Dihydrofolate reductase is the enzyme that reduces dihydrofolate to tetrahydrofolate. The site in question takes in a long loop, a helix and a second helix-and-loop stretch, where hydrophobic side chains lie among charged ones.

Target sequence: MTTATHPAISMIVARSRNHVIGRDNQMPWKISADLQFFKKVTMGHPVIMGRKTWESIGRPLPGRRNIVVSRNADLQLTGAEVVNSLDAALASLSEFPRVFVIGGEQLFTQAFPKADRLYITEIDIDVEGGDTFFAVPNESEWKEVERTPASEDGVTFSFLTLERK

The starting design is an 80-residue minibinder: MERVLSVDLRDNPQAPDIDHADVYLDAEKRQLEVVVTYKNGEEEVFASALSSLEPDYVFNAAIYTLKFVMIMYFGVDLKL

Predicted structure:
């Protein structure tokens, strides 16, 4: 009988009604409540991101170990640990009970088969010209365990928590 | 660099040491710079990459980036 050798994996993402998570490496919405939620949920946990997500943030997120996945093994980023794969990131984090994959699209695709929890902010807008997406999880495999509706500045949205069945 | 946005924080109780924050477009580097200026004159700079230089895109990104910086690094929730 084997036990798990890596932390539990959460993914956290905000998406539009038409499932857009990015357009030209930027968030198309300006919701403070989502930023507060992201901070609250991830604080104290390692965060794993791709190079483009790191460049959008520009600095290490405080109170969290920052892991950047990049195929460039010589990359050095002040305040972040650079690894060459998601598996390498997970191996380096074995002492943590849970980690968060925070983007982008390619890393979400790699993490999705391994994740047991999704934090999705579903924003009631349609975004034209999106170039990165996060699809609807299969209901036969994922159970919505929490939904918190909210609004800010005339935009309605919901914080969803899904767990893998 | 072109200043896109400026916010006066002198009377904000969540940010007692901050005088103001500016967001600049550095078109040459294709990035935004948030410059937080403290009441003692010191500055702190936060850079964020941009993928578009279209004016409406830049303005919206500046608002988002300023909110992000203020919430994530200072615990300040701006009403913009």
């Amino acid at each position: 009988m084997t036990t798990a050798t890596h932390p539990a994996i959460s993914m956290i993402v905000a998406r539009s009604r038409n499932h857009v998570i990015g357009r030209d490496n930027q968030m198309p919405w300006k919701i403070s409540a989502d930023l507060q939620f992201f901070k609250k949920v991830t604080m104290g946990h390692p965060v794993i991101m791709g190079r483009k997500t790191w460049e959008s943030i520009g600095r290490p997120l405080p109170g969290r170990r920052n892991i950047v996945v990049s195929r460039n093994a010589d990359l050095q980023l002040t305040g972040a640990e650079v690894v060459n794969s998601l598996d390498a990131a997970l191996a380096s984090l074995s002492e943590f009970p849970r980690v968060f994959v925070i983007g982008g699209e390619q890393l979400f695709t790699q993490a999705f088969p391994k994740a047991d929890r999704l934090y999705i902010t579903e924003i009631d807008i349609d975004v034209e010209g999106g170039d990165t997406f996060f699809a609807v999880p299969n209901e036969s495999e994922w159970k919505e365990v929490e939904r918190t509706p909210a609004s800010e500045d005339g935009v309605t949205f919901s914080f969803l928590t899904l767990e893998r069945k | 660099m072109e200043r896109v946005l400026s916010v006066d924080l002198r009377d904000n109780p969540q940010a007692p040491d901050i005088d103001h924050a500016d967001v600049y477009l550095d078109a040459e580097k294709r990035q935004l710079e948030v410059v937080v200026t403290y009441k003692n004159g010191e500055e702190e700079v936060f850079a964020s990459a941009l993928s578009s230089l279209e004016p409406d895109y830049v303005f919206n990104a500046a608002i988002y980036t300023l909110k992000f910086v203020m919430i994530m690094y200072f615990g300040v929730d701006l009403k913009l």

The binder's fourth strand runs along target residues Glu55 to Arg59, while its helix reaches from the target's Gln26 across Leu35 to Pro62. Every structure here is modelled, and every verdict on binding is a prediction drawn from that model, not a measurement. Each variant is compared with the baseline, the best design so far.

## Positions 63 and 73

What happens when the binder takes Ile63→Lys and Tyr73→Phe? Predicted affinity decreases sharply. Ile63 rests against the target's Lys30, whereas lysine finds no steady partner. Phe73 still packs, but without a hydroxyl it cannot keep tyrosine's hydrogen bonds to the backbone of the target's Arg59 and Pro60. The binder's strand also loses contacts. Either mutation could be responsible.

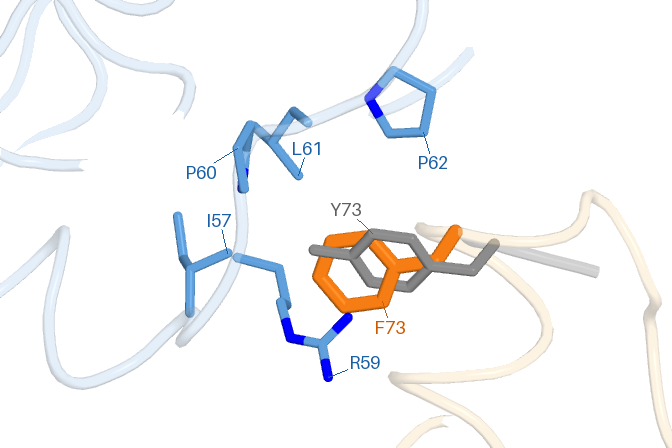
Tyr73→Phe beside the target's Arg59, Pro60 and Pro62, with the old side chain gray, the new one orange and target residues blue. Each close-up shows one of several predicted models, with close polar atoms joined by dashes; the discussion ignores those that don't recur across predictions.

## Positions 27, 47 and 67

How do Ala27→Pro, Ala47→Arg and Lys67→Met fare? The set is predicted to be neutral. Binder position 27 makes no steady contact, and 47 only grazes the target. Lys67 gives up hydrogen bonds and a salt bridge to the target's Glu152, while methionine packs against the target's Lys30, Ser32 and Leu35. Polar contacts seem to be traded for packing of similar value.

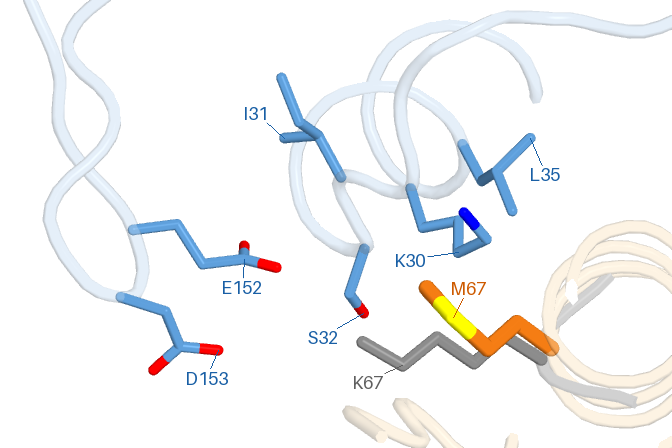
Lys67→Met near the target's Lys30, Ser32, Leu35 and Glu152.

## Positions 31, 67 and 72

And if Lys67→Met comes with Gln31→Arg and Met72→Glu? The modelled interface improves, and this variant becomes the baseline. Binder Arg31 has no steady contact, and Met67 packs as before. Glu72 leaves methionine's contacts with the target's Leu35 and Phe38, but lies along Lys39 and Leu61 and forms a salt bridge with Arg64. That charge pairing is a plausible source of the gain, though it is not isolated.

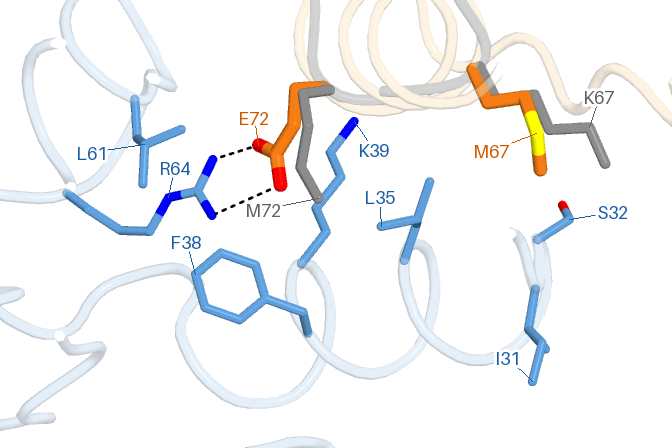
Met72→Glu and Lys67→Met, with target residues including Leu35, Lys39, Leu61 and Arg64.

## Positions 48, 49 and 77

What comes of Ser48→His, Ala49→Arg and Asp77→Gln? Predicted binding is weaker. His48 keeps the hydrogen bond to the target's Ser56 backbone, and Gln77 keeps those to its Ser32 and Gln36. Arg49, however, loses alanine's packing and backbone hydrogen bond with the target's Glu55. Despite the complementary charge, arginine may disturb the close approach of the chains.

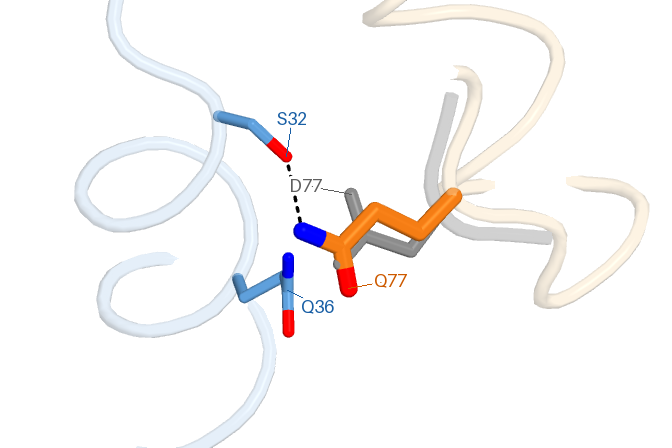
Asp77→Gln beside the target's Ser32 and Gln36.

## Positions 47 and 59

What about Ala47→Arg paired with Phe59→Lys? This variant ranks higher, and both mutations are carried forward. Arg47 only brushes the target, and binder position 59 has no steady contact before or after. Elsewhere, binder Ala49 and Tyr57 gain hydrogen bonds to the target's Gln26, while Ser51 changes partners. The mutated residues' own contacts do not explain the gain.

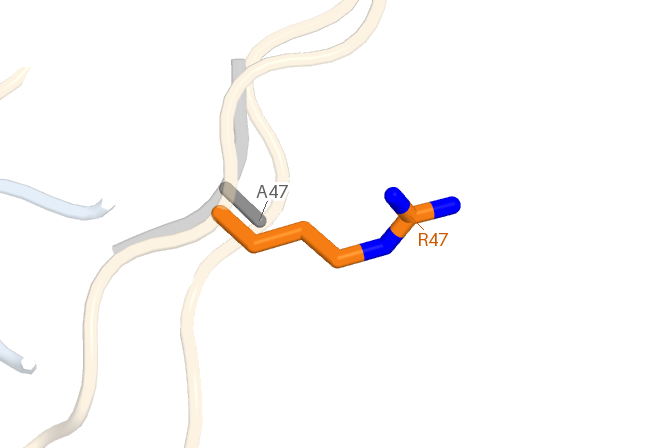
Ala47→Arg, with no target residue close enough to be drawn.

## Positions 10, 61 and 80

What follows from Arg10→Ser, Ala61→Met and Leu80→Asn? Predicted affinity increases, making this the new baseline. Binder positions 10 and 80 have no steady contacts. Ala61 hardly reaches the target's Gln26, but the longer methionine packs on its Pro28. Binder Tyr64 also moves from the target's Met27 onto Pro28 and Trp29, and Met67 adds the target's Ile31. A snugger hydrophobic fit along this loop is the likely explanation.

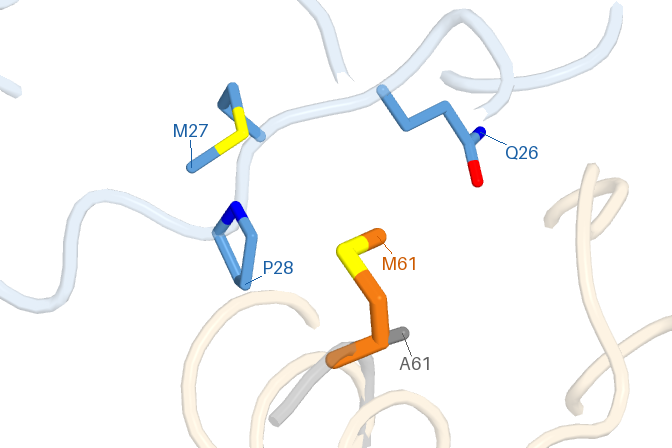
Ala61→Met near the target's Gln26, Met27 and Pro28.

## Positions 57 and 63

Do Tyr57→Phe and Ile63→Lys change the picture? Together they are predicted to be neutral. Phe57 loses the hydrogen bond to the target's Gln26, but still packs there and adds Pro28. Lys63 this time stays against the target's Lys30, as isoleucine does. New packing may offset the lost bond, and the baseline stands.

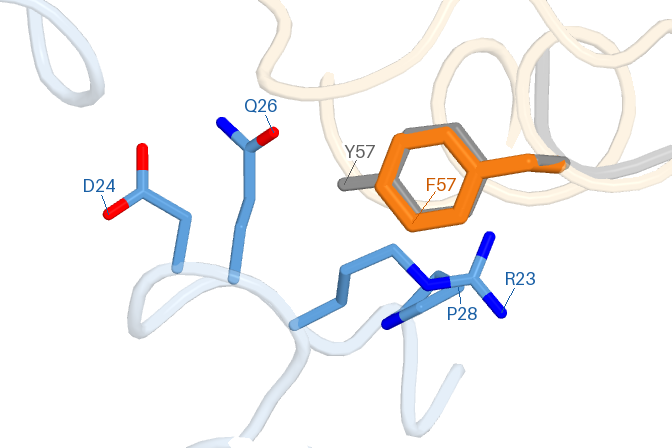
Tyr57→Phe near the target's Gln26 and Pro28.

## Positions 63 and 72

What if Ile63→Lys accompanies Glu72→Met instead? The modelled interface deteriorates greatly. Met72 regains the target's Leu35 and Phe38 but forfeits the salt bridge to Arg64. Lys63 still touches the target's Lys30, while binder Met61 and Tyr64 slip off Pro28. Since the previous variant tolerates Lys63, suspicion falls mainly on the lost glutamate, whose charge appears to matter more than extra hydrophobic contact.

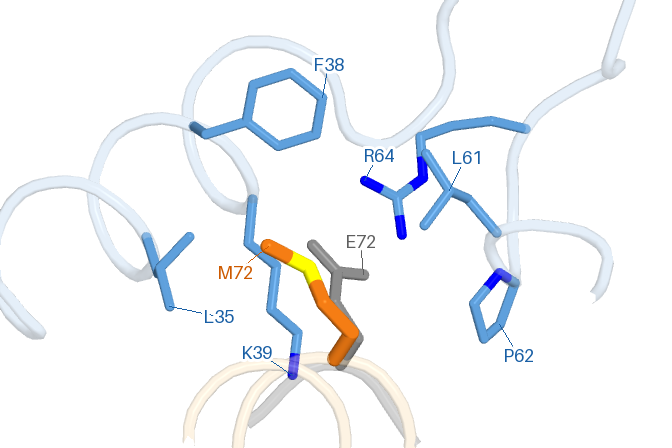
Glu72→Met among the target's Leu35, Phe38, Lys39, Leu61 and Arg64.

## Positions 45 and 63

How does Ile63→Lys do alongside Val45→Ile? The variant ranks lower. Binder position 45 bonds to the target's Arg59 through its backbone, which isoleucine preserves, and Lys63 still meets the target's Lys30. The losses lie elsewhere: binder Asn60 stops packing on Lys30, and Tyr64 leaves Pro28 and Trp29. The contacts do not reveal which mutation causes this shift.

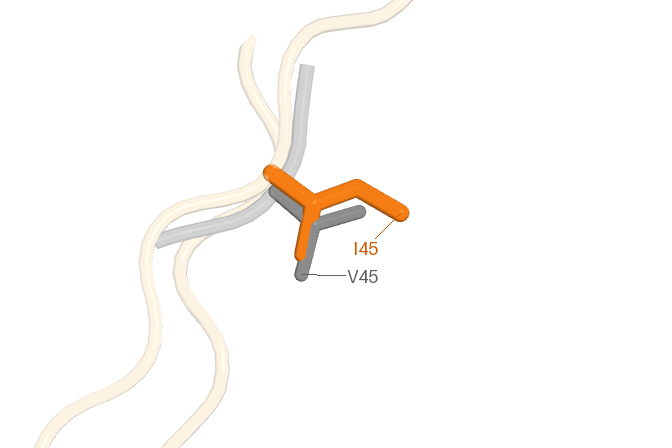
Val45→Ile, with no target residue near enough to show.

## Positions 52 and 77

What do Ser52→Gly and Asp77→Asn bring? Predicted affinity is essentially unchanged, so neither is kept. Ser52 only skims the target's Asp24, leaving glycine little to lose. Asn77 retains aspartate's hydrogen bond to the target's Gln36 and packs against it too, which suggests that this contact needs no negative charge.

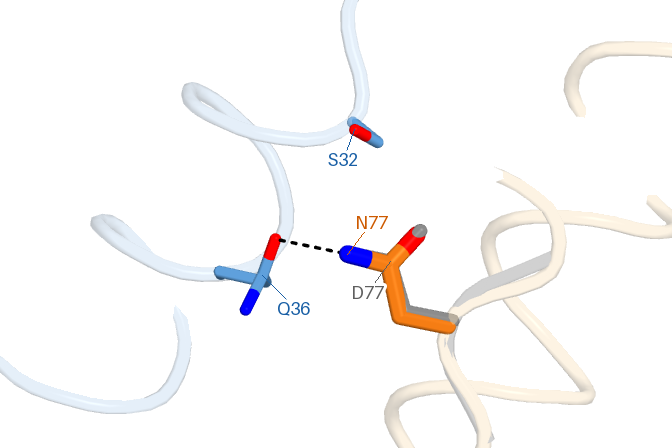
Asp77→Asn beside the target's Ser32 and Gln36.

## Positions 60, 72 and 73

What is the effect of Asn60→Phe, Glu72→Lys and Tyr73→Asp? The combination is predicted to be strongly deleterious, and the model cannot place the binder reliably, so new contacts are unknown. In the baseline, Asn60 hydrogen-bonds to the target's Lys30, Glu72 pairs with its Arg64, and Tyr73 holds its Arg59 and Pro60 backbone. All those side chains go at once, and Lys72 would presumably face positive charges.

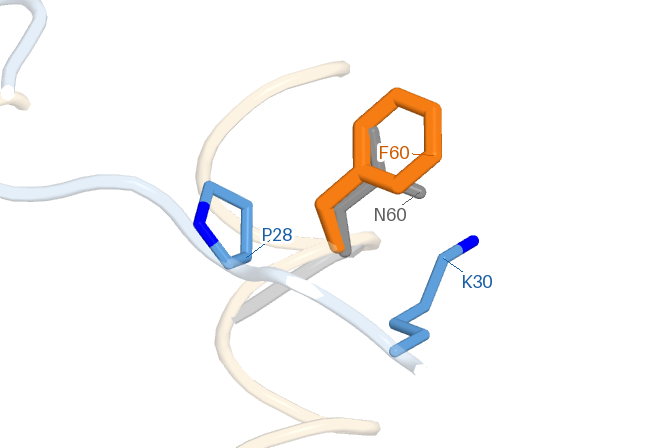
Asn60→Phe near the target's Pro28 and Lys30, with the variant laid onto the earlier design's pose.

## Positions 57, 61 and 68

Where do Tyr57→Leu, Met61→Tyr and Phe68→Tyr lead? They lead to weaker predicted binding. Leu57 loses tyrosine's hold on the target's Gln26. Tyr61 trades the target's Pro28 for Gln26 and a hydrogen bond to the Arg23 backbone, and binder Tyr64 also leaves Pro28. Tyr68 keeps phenylalanine's contacts with the target's Leu35, Ile57 and Leu61, though a hydroxyl may be unwelcome among such nonpolar neighbours.

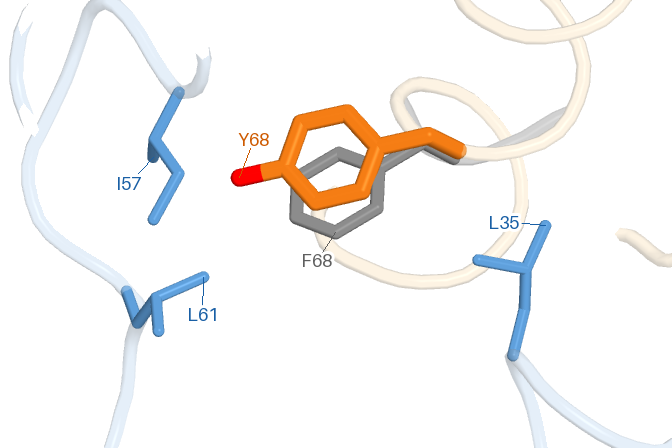
Phe68→Tyr among the target's Leu35, Ile57 and Leu61.

## Positions 44, 46 and 67

How does the interface respond to Glu44→Arg, Phe46→Trp and Met67→Ile? In the model it deteriorates. Arg44 replaces a salt bridge to the target's Arg59 with a nearby like charge, while Trp46 packs on that arginine as phenylalanine does. The shorter, branched Ile67 keeps the target's Ser32 and Leu35 but misses Lys30 and Ile31. Repulsion and reduced reach could both contribute.

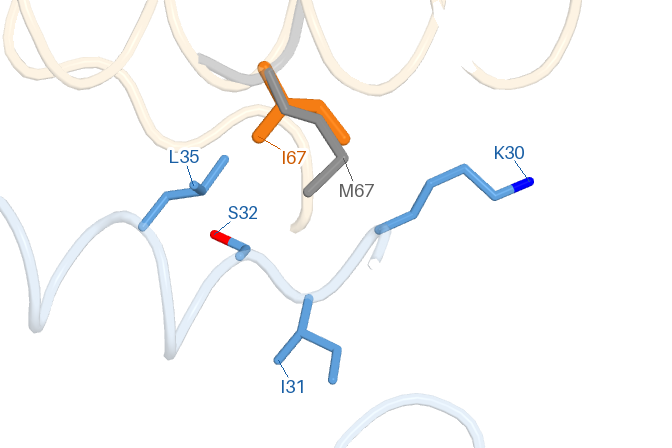
Met67→Ile beside the target's Lys30, Ile31, Ser32 and Leu35.

## Positions 49, 71 and 72

What do we get from Ala49→Glu, Ile71→Asp and Glu72→Gln? The variant ranks far lower, and its placement is too uncertain to read contacts from. Judging by the baseline, Asp71 would put a charge where isoleucine covers the target's Leu35, Gln72 could not form the salt bridge to its Arg64, and Glu49 would approach its Glu55. Their separate costs are unknown.

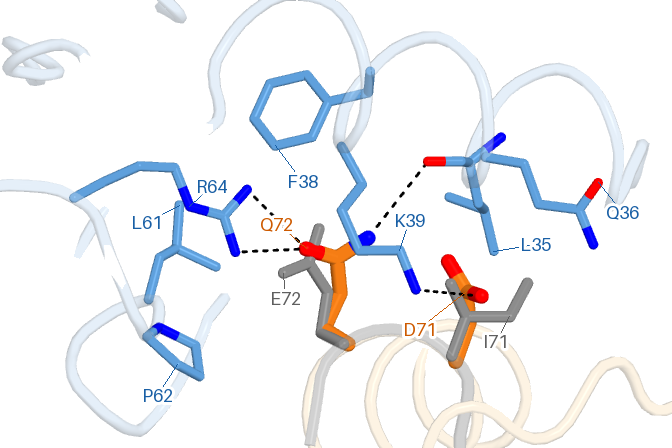
Glu72→Gln and Ile71→Asp, with target residues including Leu35, Gln36, Lys39 and Arg64.

## Positions 73, 75 and 79

What about Tyr73→Phe, Gly75→Met and Lys79→Arg? Predicted binding is much weaker. Phe73 again packs without the hydrogen bonds to the target's backbone. Met75, like glycine, scarcely touches the target's Lys39. Arg79 keeps lysine's salt bridge to the target's Glu152, but loses the one to Asp153 and the hydrogen bond to the Lys30 backbone. Similar side chains, it seems, need not preserve precise polar contacts.

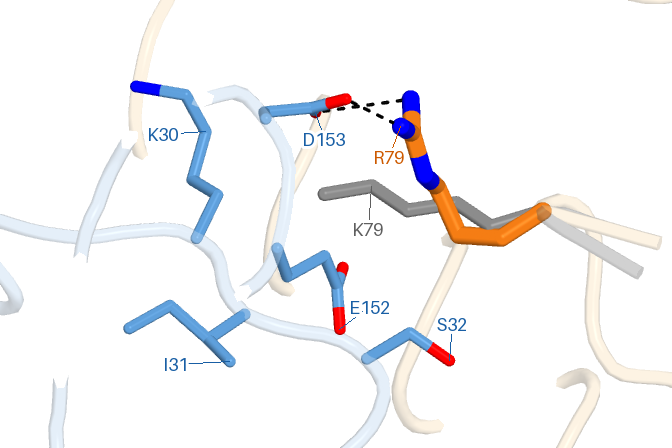
Lys79→Arg near the target's Lys30, Ser32, Glu152 and Asp153.

## Positions 49, 57 and 61

How do Ala49→Glu, Tyr57→Ala and Met61→Phe compare? Predicted affinity decreases. Glu49 keeps the backbone pairing with the target's Glu55 but loses the hydrogen bond to its Gln26, which Ala57 is also too short to hold. Phe61 settles on Gln26 instead of Pro28, and binder Tyr64 leaves Pro28 and Trp29. As with Tyr61, a ring may be unable to take methionine's place.

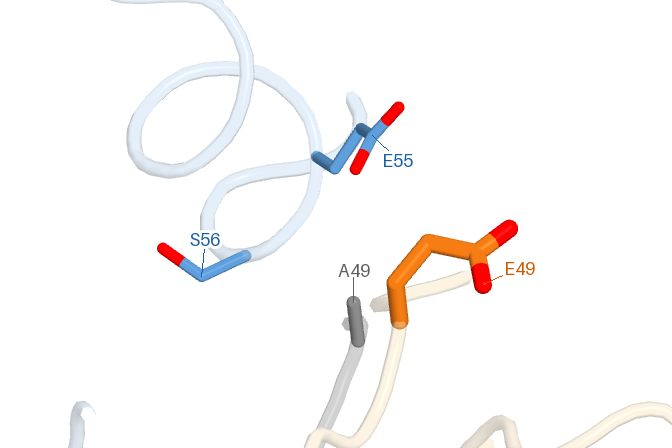
Ala49→Glu beside the target's Glu55 and Ser56.

## Positions 60, 63 and 73

What results from Asn60→Ile, Ile63→Trp and Tyr73→Phe? These mutations are predicted to be deleterious. Ile60 keeps the target's Pro28 but loses asparagine's packing and hydrogen bond with Lys30, although Trp63 still rests on that lysine. Phe73 once more lacks its backbone bonds, and binder Met61 and Tyr64 come off Pro28. Retained packing apparently cannot cover these losses.

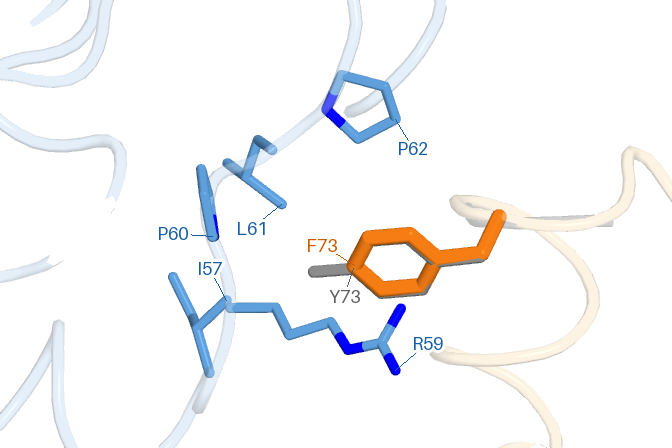
Tyr73→Phe beside the target's Arg59, Pro60 and Pro62.

## What the target asks for

The best design overall is the baseline established with Arg10→Ser, Ala61→Met and Leu80→Asn. It also carries Gln31→Arg, Ala47→Arg, Phe59→Lys, Lys67→Met and Met72→Glu, and its predicted binding is far stronger than that of the starting design, with a confidently modelled interface.

Its sequence: MERVLSVDLSDNPQAPDIDHADVYLDAEKRRLEVVVTYKNGEEEVFRSALSSLEPDYVKNMAIYTLMFVMIEYFGVDLKN

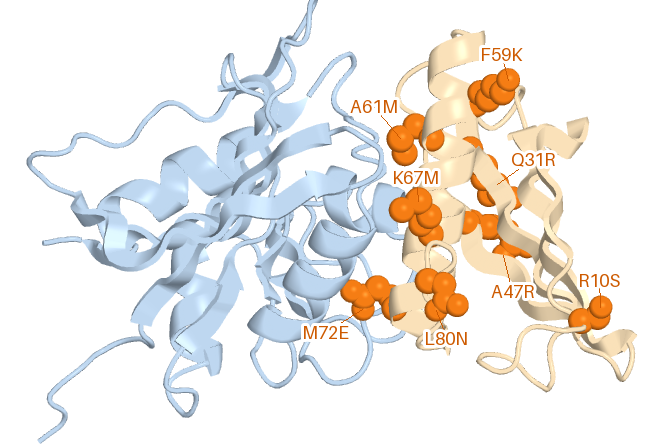
The whole final complex, with the target pale blue, the binder pale orange and side chains that differ from the start as orange spheres.

Because the mutations come in groups, single-position preferences remain inferences. The predictions favor a hydrophobic helix face: flexible methionines at binder positions 61 and 67, Tyr64 over the target's Pro28 and Trp29, and Phe68 and Ile71 against its Leu35. Around that face they favor matched charges, with binder Glu72 meeting the target's Arg64, Glu44 meeting its Arg59, and Lys79 meeting its Glu152 and Asp153. They also favor a tyrosine at 73 to bond with the target's backbone, Asn60 against its Lys30, an aromatic ring at 57 beside its Gln26, and a small residue at 49 where the backbones pair.

Binder positions 52 and 77 appear more forgiving. The predictions argue against removing the hydroxyl at 73, removing or reversing the negative charges at 44 and 72, placing a charge at 71, and putting rings at 61 that give up the packing on the target's Pro28.